# Nanobody design against a Dickeya GNAT-family acetyltransferase

Target acetyltransferase: MMERLSHHNMIEYYQQHALFWDSERHHEILTTNDTTTIYYNDEIIGFFCLKTDINASFCWIKDLQLYPEWRNYGIGKWVLETIESTCRQQHLCWLRLCVFINSPALALYYRHGFVLVDENTGILRLEKQLSSSCPVNRQEK

Starting nanobody (VHH): QVQLQESGGGLVQAGGSLRLSCAVSGISVSTSVMYWYRQAPGKQRELVAIILSSGQASYADSAKGRFTISRDNTKNTVYLQMDNLKPEDTAVYYCNAFRRRVHYWGQGTQVTVSS

Predicted structure:
Amino acid sequence: MMERLSHHNMIEYYQQHALFWDSERHHEILTTNDTTTIYYNDEIIGFFCLKTDINASFCWIKDLQLYPEWRNYGIGKWVLETIESTCRQQHLCWLRLCVFINSPALALYYRHGFVLVDENTGILRLEKQLSSSCPVNRQEK
Amino acid sequence: QVQLQESGGGLVQAGGSLRLSCAVSGISVSTSVMYWYRQAPGKQRELVAIILSSGQASYADSAKGRFTISRDNTKNTVYLQMDNLKPEDTAVYYCNAFRRRVHYWGQGTQVTVSS
Repeated sequence: MMERLSHHNMIEYYQQHALFWDSERHHEILTTNDTTTIYYNDEIIGFFCLKTDINASFCWIKDLQLYPEWRNYGIGKWVLETIESTCRQQHLCWLRLCVFINSPALALYYRHGFVLVDENTGILRLEKQLSSSCPVNRQEK
Repeated sequence: QVQLQESGGGLVQAGGSLRLSCAVSGISVSTSVMYWYRQAPGKQRELVAIILSSGQASYADSAKGRFTISRDNTKNTVYLQMDNLKPEDTAVYYCNAFRRRVHYWGQGTQVTVSS
């Protein structure tokens, strides 16, 4: 279901980056984290999956998918702002994600204040500081 | 000690071309992630193009098919070739380098496209 939507949207990117899609691993991520269905007028249009670590004060967007027919309507922006608002209400300092360099969502993330903190083989790790009073949480990998 | 110096901006008529250069010192473009951003008056800074150390590049939708990011590792310089320019491309263009978890910014170069 959700894994199939993610596979459908992402498989070409995985192939372009010489990555293997592991459906069982992806199902585990979606079922062990906080996964939310996105609705518009009672129609399912996508989902997102969050991993929150209160002690380390971060939220990781593990997956965010819309059905193809619902793209380019500003929904991605609305979802991202909703996630950010939720994280601020939980007093989390960091919002994180990974994105492929050739993803159409990259410009959206940069417009919303995400910055590059790591890159490997065309996969960009992006991070946004949600509060001006948060300590700098940098670790080299 | 790390410096990025943009050049090549100017005034051009719609449909014209410009080539921007970003001369880099203090770090190597060959091992950095390189960006072009732009900022029009009263608007947020936006991504235009990115090129990874591997040479893989990506573009914002507004730039696809018209702009090309490239680099010359021997000159330690990154370029943005801008073709078929439109008035909405008018902005200050900024070079950015990412290396070892640090972002470095240039001062910007003005591009003005007249109708």

The site spans the target's strand residues L116 to E119, loop residues I101 and G122, and helix residues L106 and Y110. It offers hydrophobic side chains, exposed backbone and the acidic pair D118 and E119. Numbering is sequential along each chain and follows no antibody scheme.

All structures and binding outcomes here are computational predictions, and none comes from an assay. Each candidate is built on and compared with the baseline, the best design so far. Replacements are always in the binder.

## 1. S58A+F98R

S58 in CDR2 rests against target I101 and hydrogen-bonds to its backbone, while F98 in CDR3 covers target L116, V117 and D118. The pair seems to diminish predicted affinity sharply. No reliable complex emerges. Losing the hydroxyl or putting a charge beside a leucine could each be responsible.

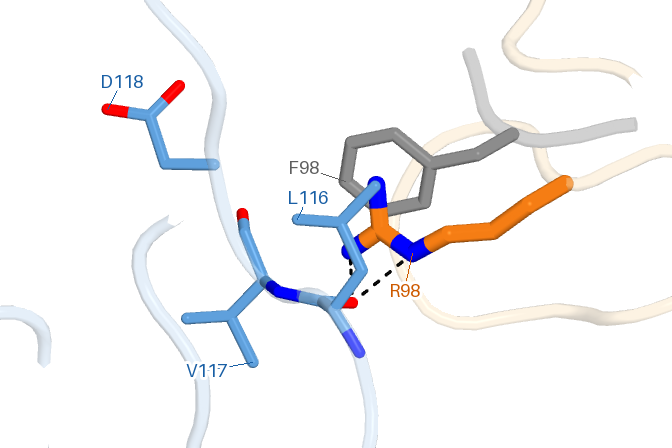
F98R beside target L116, V117 and D118, with the old side chain in gray, the new one in orange and target residues in blue. Here and below, any dashes link polar atoms that lie close in one sampled model; the discussion ignores those that don't recur across predictions.

## 2. A57S+F98I

A57 in CDR2 only grazes target I101, and F98 lies along the target strand. The computed outcome for engagement of the target is a large loss. The binder's placement is uncertain, but branched isoleucine may be a poor substitute for a flat ring.

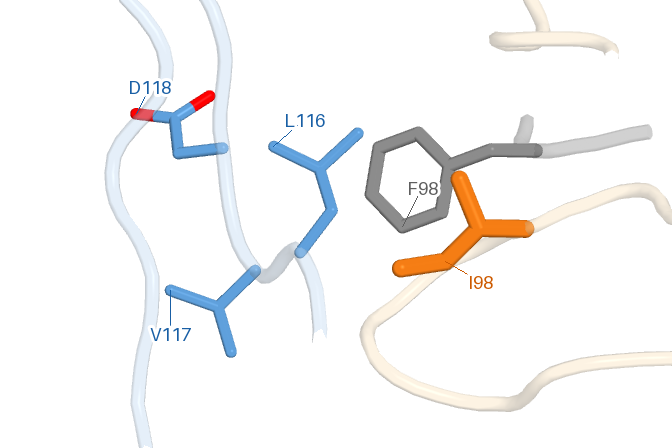
F98I with target L116, V117 and D118.

## 3. S58Q+H103Q

Both original residues hydrogen-bond to target backbone, S58 at I101 and H103, in CDR3, at L116. The replacements make the modelled binder bind far worse, with no dependable pose. Glutamine can form such bonds too, so its reach or geometry may be at fault.

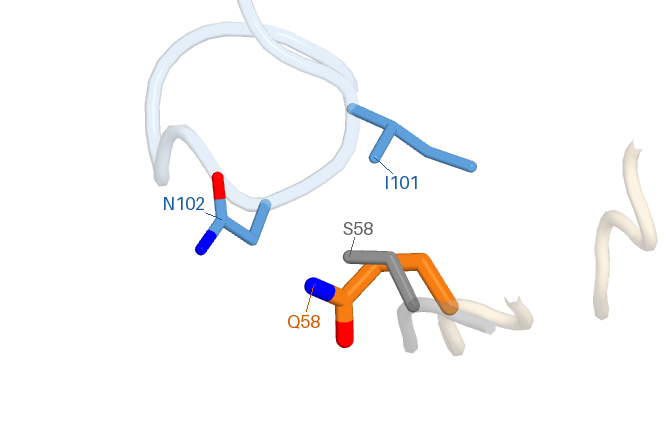
S58Q near target I101 and N102.

## 4. V33I+S58G

V33 in CDR1 sits against target L116 and E119, and S58 bonds to the target loop at I101. Predicted binding after these replacements is reduced. I33 touches E119 but not L116, while G58 loses the hydrogen bond and scarcely reaches I101. Either loss could loosen the interface.

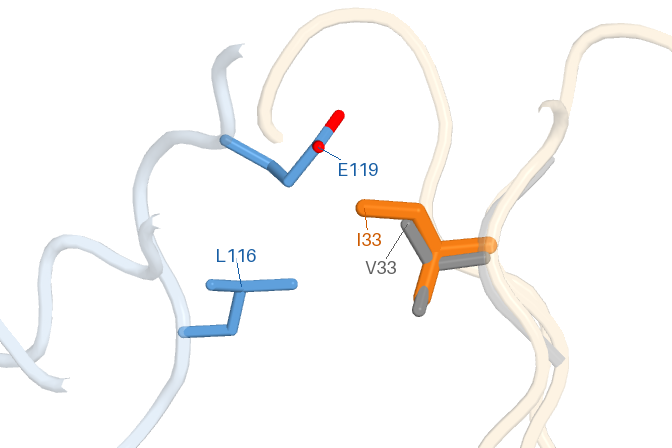
V33I next to target L116 and E119.

## 5. V33Y+R101V

V33 contacts target L116 and E119, and the binder's R101, in CDR3, forms a salt bridge with target D118. Should the binder carry both replacements, its affinity is expected to fall steeply. No trustworthy pose results. Tyrosine may crowd the strand, and valine cannot pair with an acid.

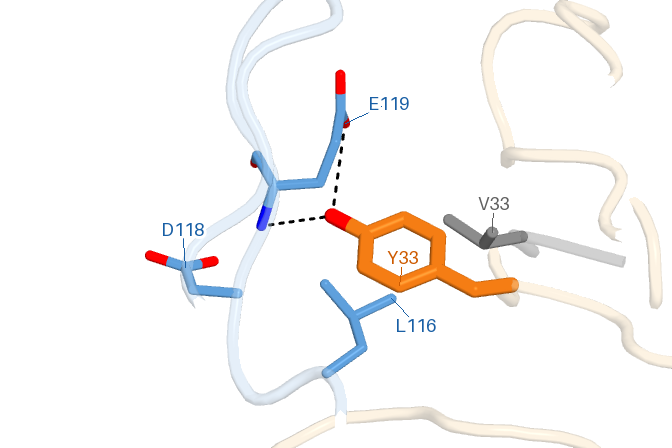
V33Y with target L116, D118 and E119.

## 6. L52I+R100N

L52 in CDR2 touches target I101, E119 and G122, whereas R100 in CDR3 has no lasting contact. The pair seems to enhance predicted affinity and joins the baseline.

I52 keeps I101 and E119 but gives up G122, and the binder's Q44 gains a hydrogen bond to the backbone of target R111. Isoleucine may seat the binder slightly differently while staying hydrophobic, though neither replacement can be credited alone.

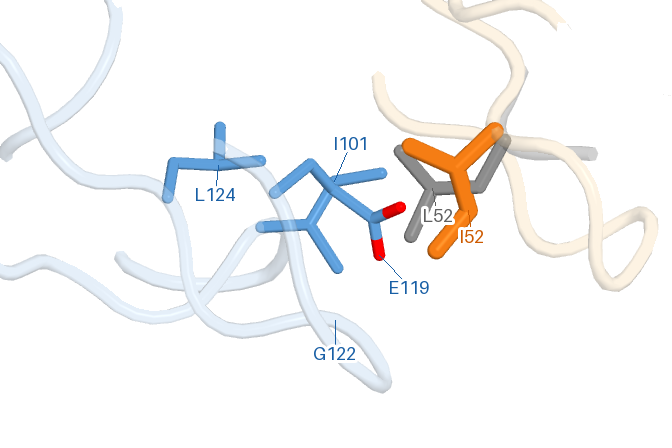
L52I among target I101, E119, G122 and L124.

## 7. I50W+F98W

I50 in CDR2 leans on target I101, and F98 on target L116 to D118. The predicted result is a large loss of binding. The complex cannot be modelled with confidence, and one or both tryptophans may be too bulky for the space.

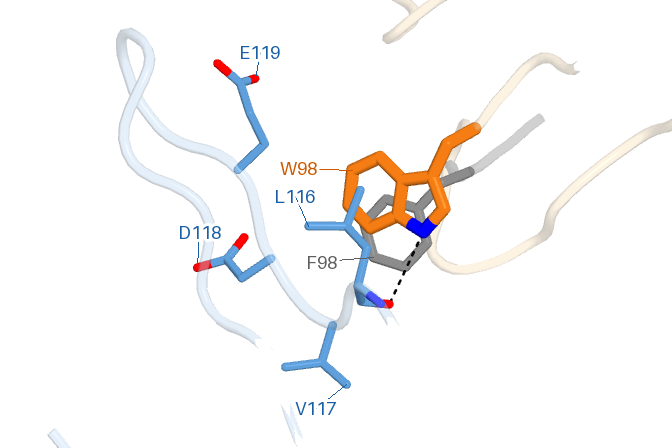
F98W along target L116 to E119.

## 8. S53T+F98I

S53 in CDR2 brushes target E119, while F98 spans target L116 to D118. This candidate is predicted to bind far worse than the baseline.

T53 gains a hydrogen bond to E119 and binder R101 meets target V117, but I98 retains only L116, and binder H103 loses its backbone bond there. The ring may help hold CDR3 against the strand.

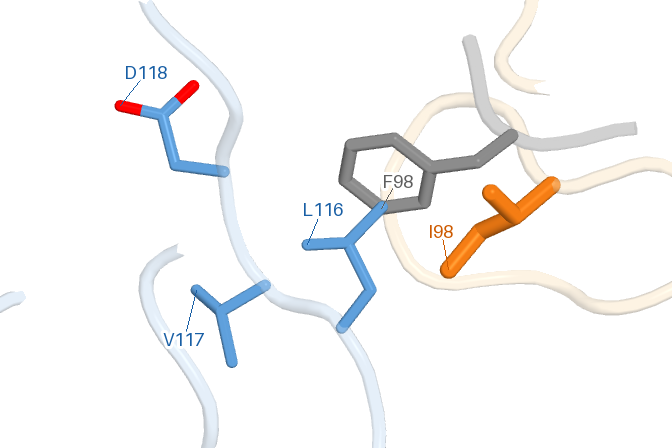
F98I facing target L116, V117 and D118.

## 9. Y35F+F98I

Y35 in CDR1 lies against target Y110 and hydrogen-bonds to it, and F98 covers target L116 to D118. Computed binding after the change is reduced.

F35 touches Y110 and L116 without the hydrogen bond. I98 reaches L116 and V117 but not D118, and binder R101 gains contact with V117. The added packing apparently fails to make up for the missing hydroxyl, the missing ring or both.

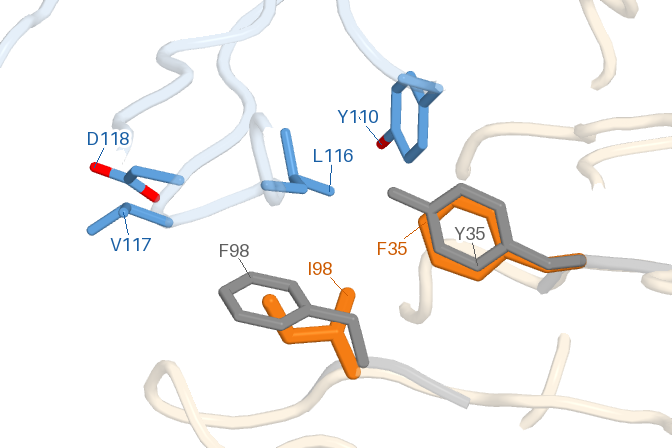
Y35F+F98I with target Y110 and L116 to D118.

## 10. I52T+F98L

I52 sits against target I101 and E119, and F98 against the target strand. With these replacements, affinity is expected to drop heavily. No clear binding arrangement appears. Threonine offers less hydrophobic surface, and leucine lacks a flat face, either of which could matter.

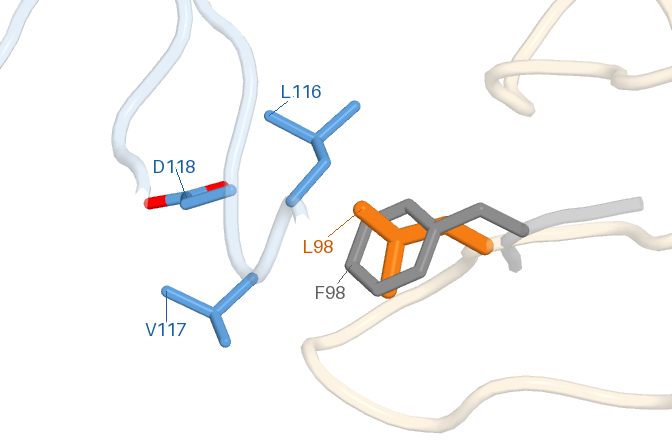
F98L beside target L116, V117 and D118.

## 11. I52V+S53D

I52 contacts target I101 and E119, and S53 lightly touches the latter. The pair seems to diminish predicted affinity greatly. There is no firm pose to inspect, but aspartate may repel E119, and valine may leave a gap beside I101.

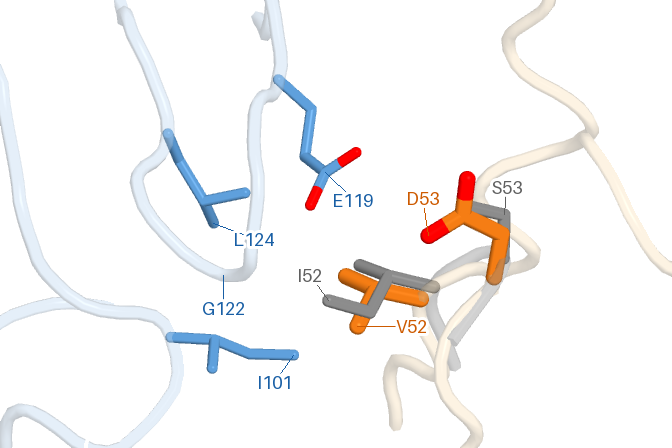
I52V+S53D near target I101, E119, G122 and L124.

## 12. S58N+V102A

S58 touches target I101 and bonds to its backbone, while V102 in CDR3 makes no consistent contact. The modelled outcome is an improvement in binding, and both replacements are carried forward.

N58 hydrogen-bonds to the backbone of target I101 and S103 and rests on L106, although the bond from binder Q44 to target R111 disappears. A short amide that both donates and accepts hydrogen bonds plausibly fits this loop better than the longer glutamine. A contribution from A102 remains possible.

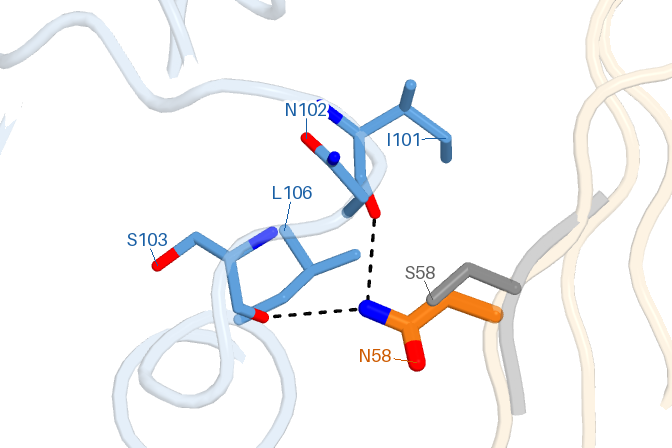
S58N with target I101, N102, S103 and L106.

## 13. I50V+I52S

Both isoleucines press on target I101, and I52 also meets target E119. The replacements make the binder bind far worse in the prediction, leaving its position unresolved. Smaller side chains probably strip hydrophobic cover from I101.

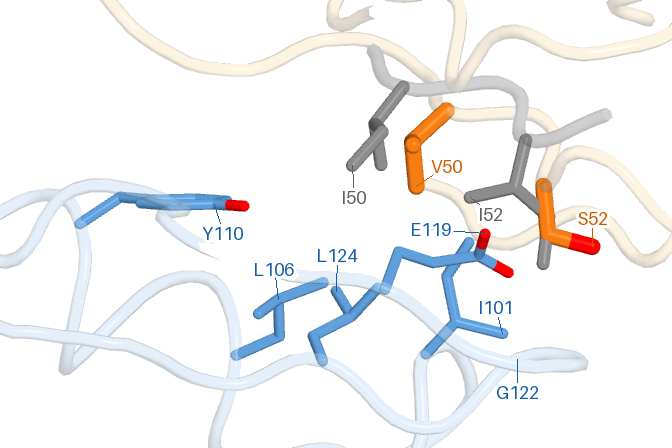
I50V+I52S amid target residues including I101, L106, Y110 and E119.

## 14. Y35S+F98H

Y35 touches and hydrogen-bonds to target Y110, and F98 lies over target L116 to D118. Predicted binding is about unchanged, so the baseline stays as it is.

S35 has no stable contact, but H98 keeps L116 and V117 and bonds to the V117 backbone. Binder D61 also gains a salt bridge with target R111. Histidine preserves a flat ring, and the new polar contacts may offset the loss at Y110.

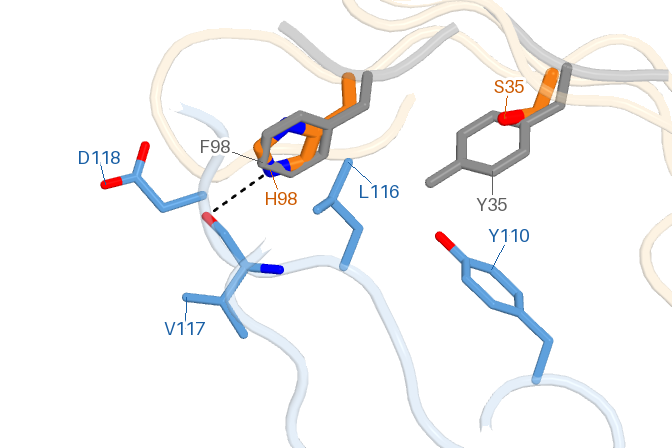
Y35S+F98H beside target Y110 and L116 to D118.

## 15. I52N+R101Q

I52 rests on target I101 and E119, while binder R101 only skims target V117 and Q139 in this baseline. Should the binder carry this pair, its computed affinity falls sharply. No convincing complex forms. Polar asparagine may suit the hydrophobic contact poorly, and removing a positive charge near the acidic strand may also hurt.

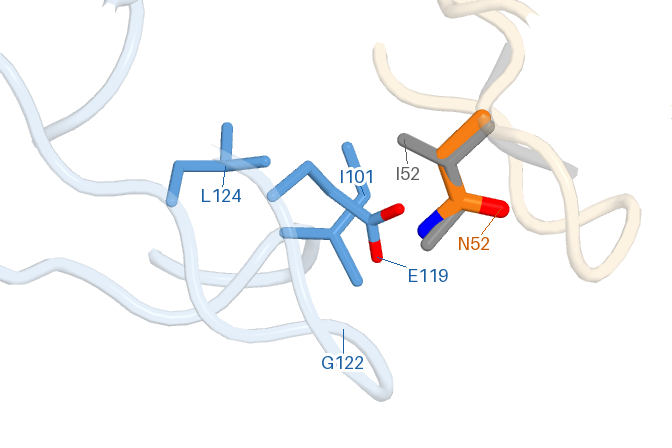
I52N laid onto the earlier design's pose, with target I101, E119, G122 and L124.

## 16. V33S+F98G

V33 and F98 together cover the target strand from L116 to E119. Replacing them seems to weaken predicted affinity severely. The pose is uncertain, likely because serine and glycine leave little to pack against the strand.

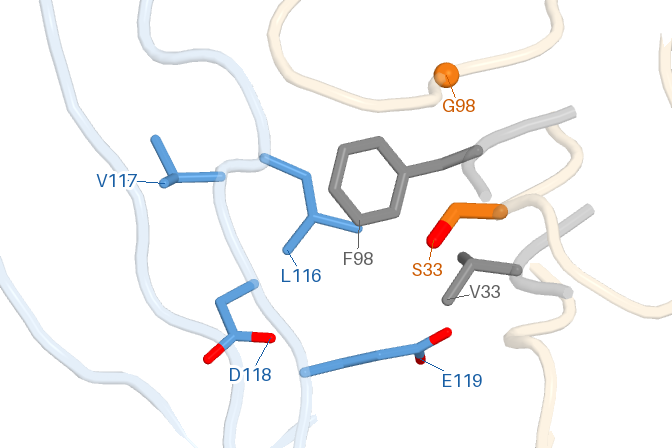
V33S+F98G along target L116 to E119.

## 17. Y35H+Q56M

Y35 contacts and hydrogen-bonds to target Y110, and Q56 in CDR2 touches target I101. The predicted outcome for engagement is an improvement, and this candidate becomes the baseline.

H35 preserves both interactions with Y110, which the binder's framework Y37 now touches too. M56 reaches target H17 and N102 as well as I101. Flexible, nonpolar methionine may cover the loop better, and the smaller ring at 35 may let Y37 approach, but their effects cannot be separated.

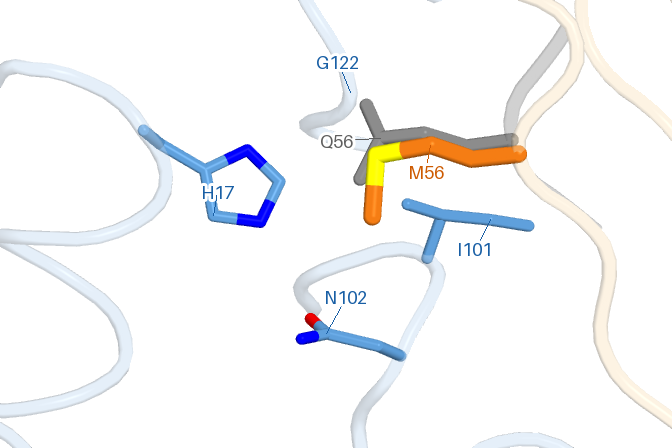
Q56M among target H17, I101, N102 and G122.

## The best design

Candidate 17 is the best overall, carrying Y35H+L52I+Q56M+S58N+R100N+V102A. It is predicted to bind far better than the starting nanobody, and its interface is modelled with confidence.

Final sequence: QVQLQESGGGLVQAGGSLRLSCAVSGISVSTSVMHWYRQAPGKQRELVAIIISSGMANYADSAKGRFTISRDNTKNTVYLQMDNLKPEDTAVYYCNAFRNRAHYWGQGTQVTVSS

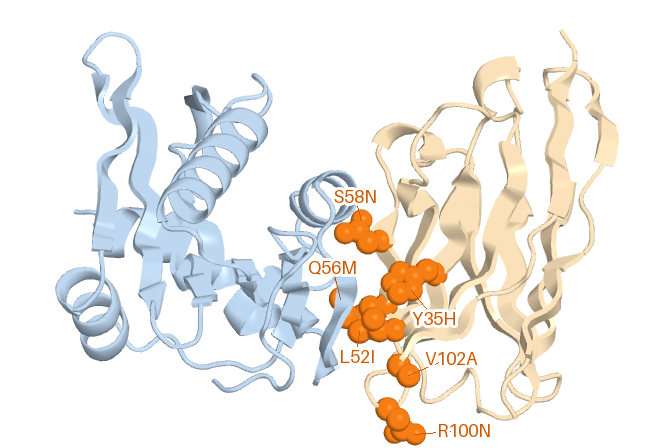
The whole final complex, with the target in pale blue, the binder in pale orange and side chains that differ from the start as orange spheres.

## What the target wants from a binder

Every candidate changes two residues, so preferences at single positions are inferences. Around target I101, the predictions favor hydrophobic cover from binder I50, I52 and M56, with N58 bonding to the loop backbone. At target Y110, they favor a hydrogen-bonding ring at binder position 35, supported by framework Y37 and L47.

Along the target strand, they favor compact V33 and a flat ring of moderate size at 98: phenylalanine, or possibly histidine, which is tested only with Y35S. Binder H103 bonds to the backbone of target L116, and binder R101 pairs with target D118, though not in every baseline.

The predictions argue against smaller or polar residues at 52, non-aromatic residues at 98, and alanine, glycine or glutamine at 58. They also disfavor added bulk at 33, 50 or 98, and an acid at 53 beside target E119.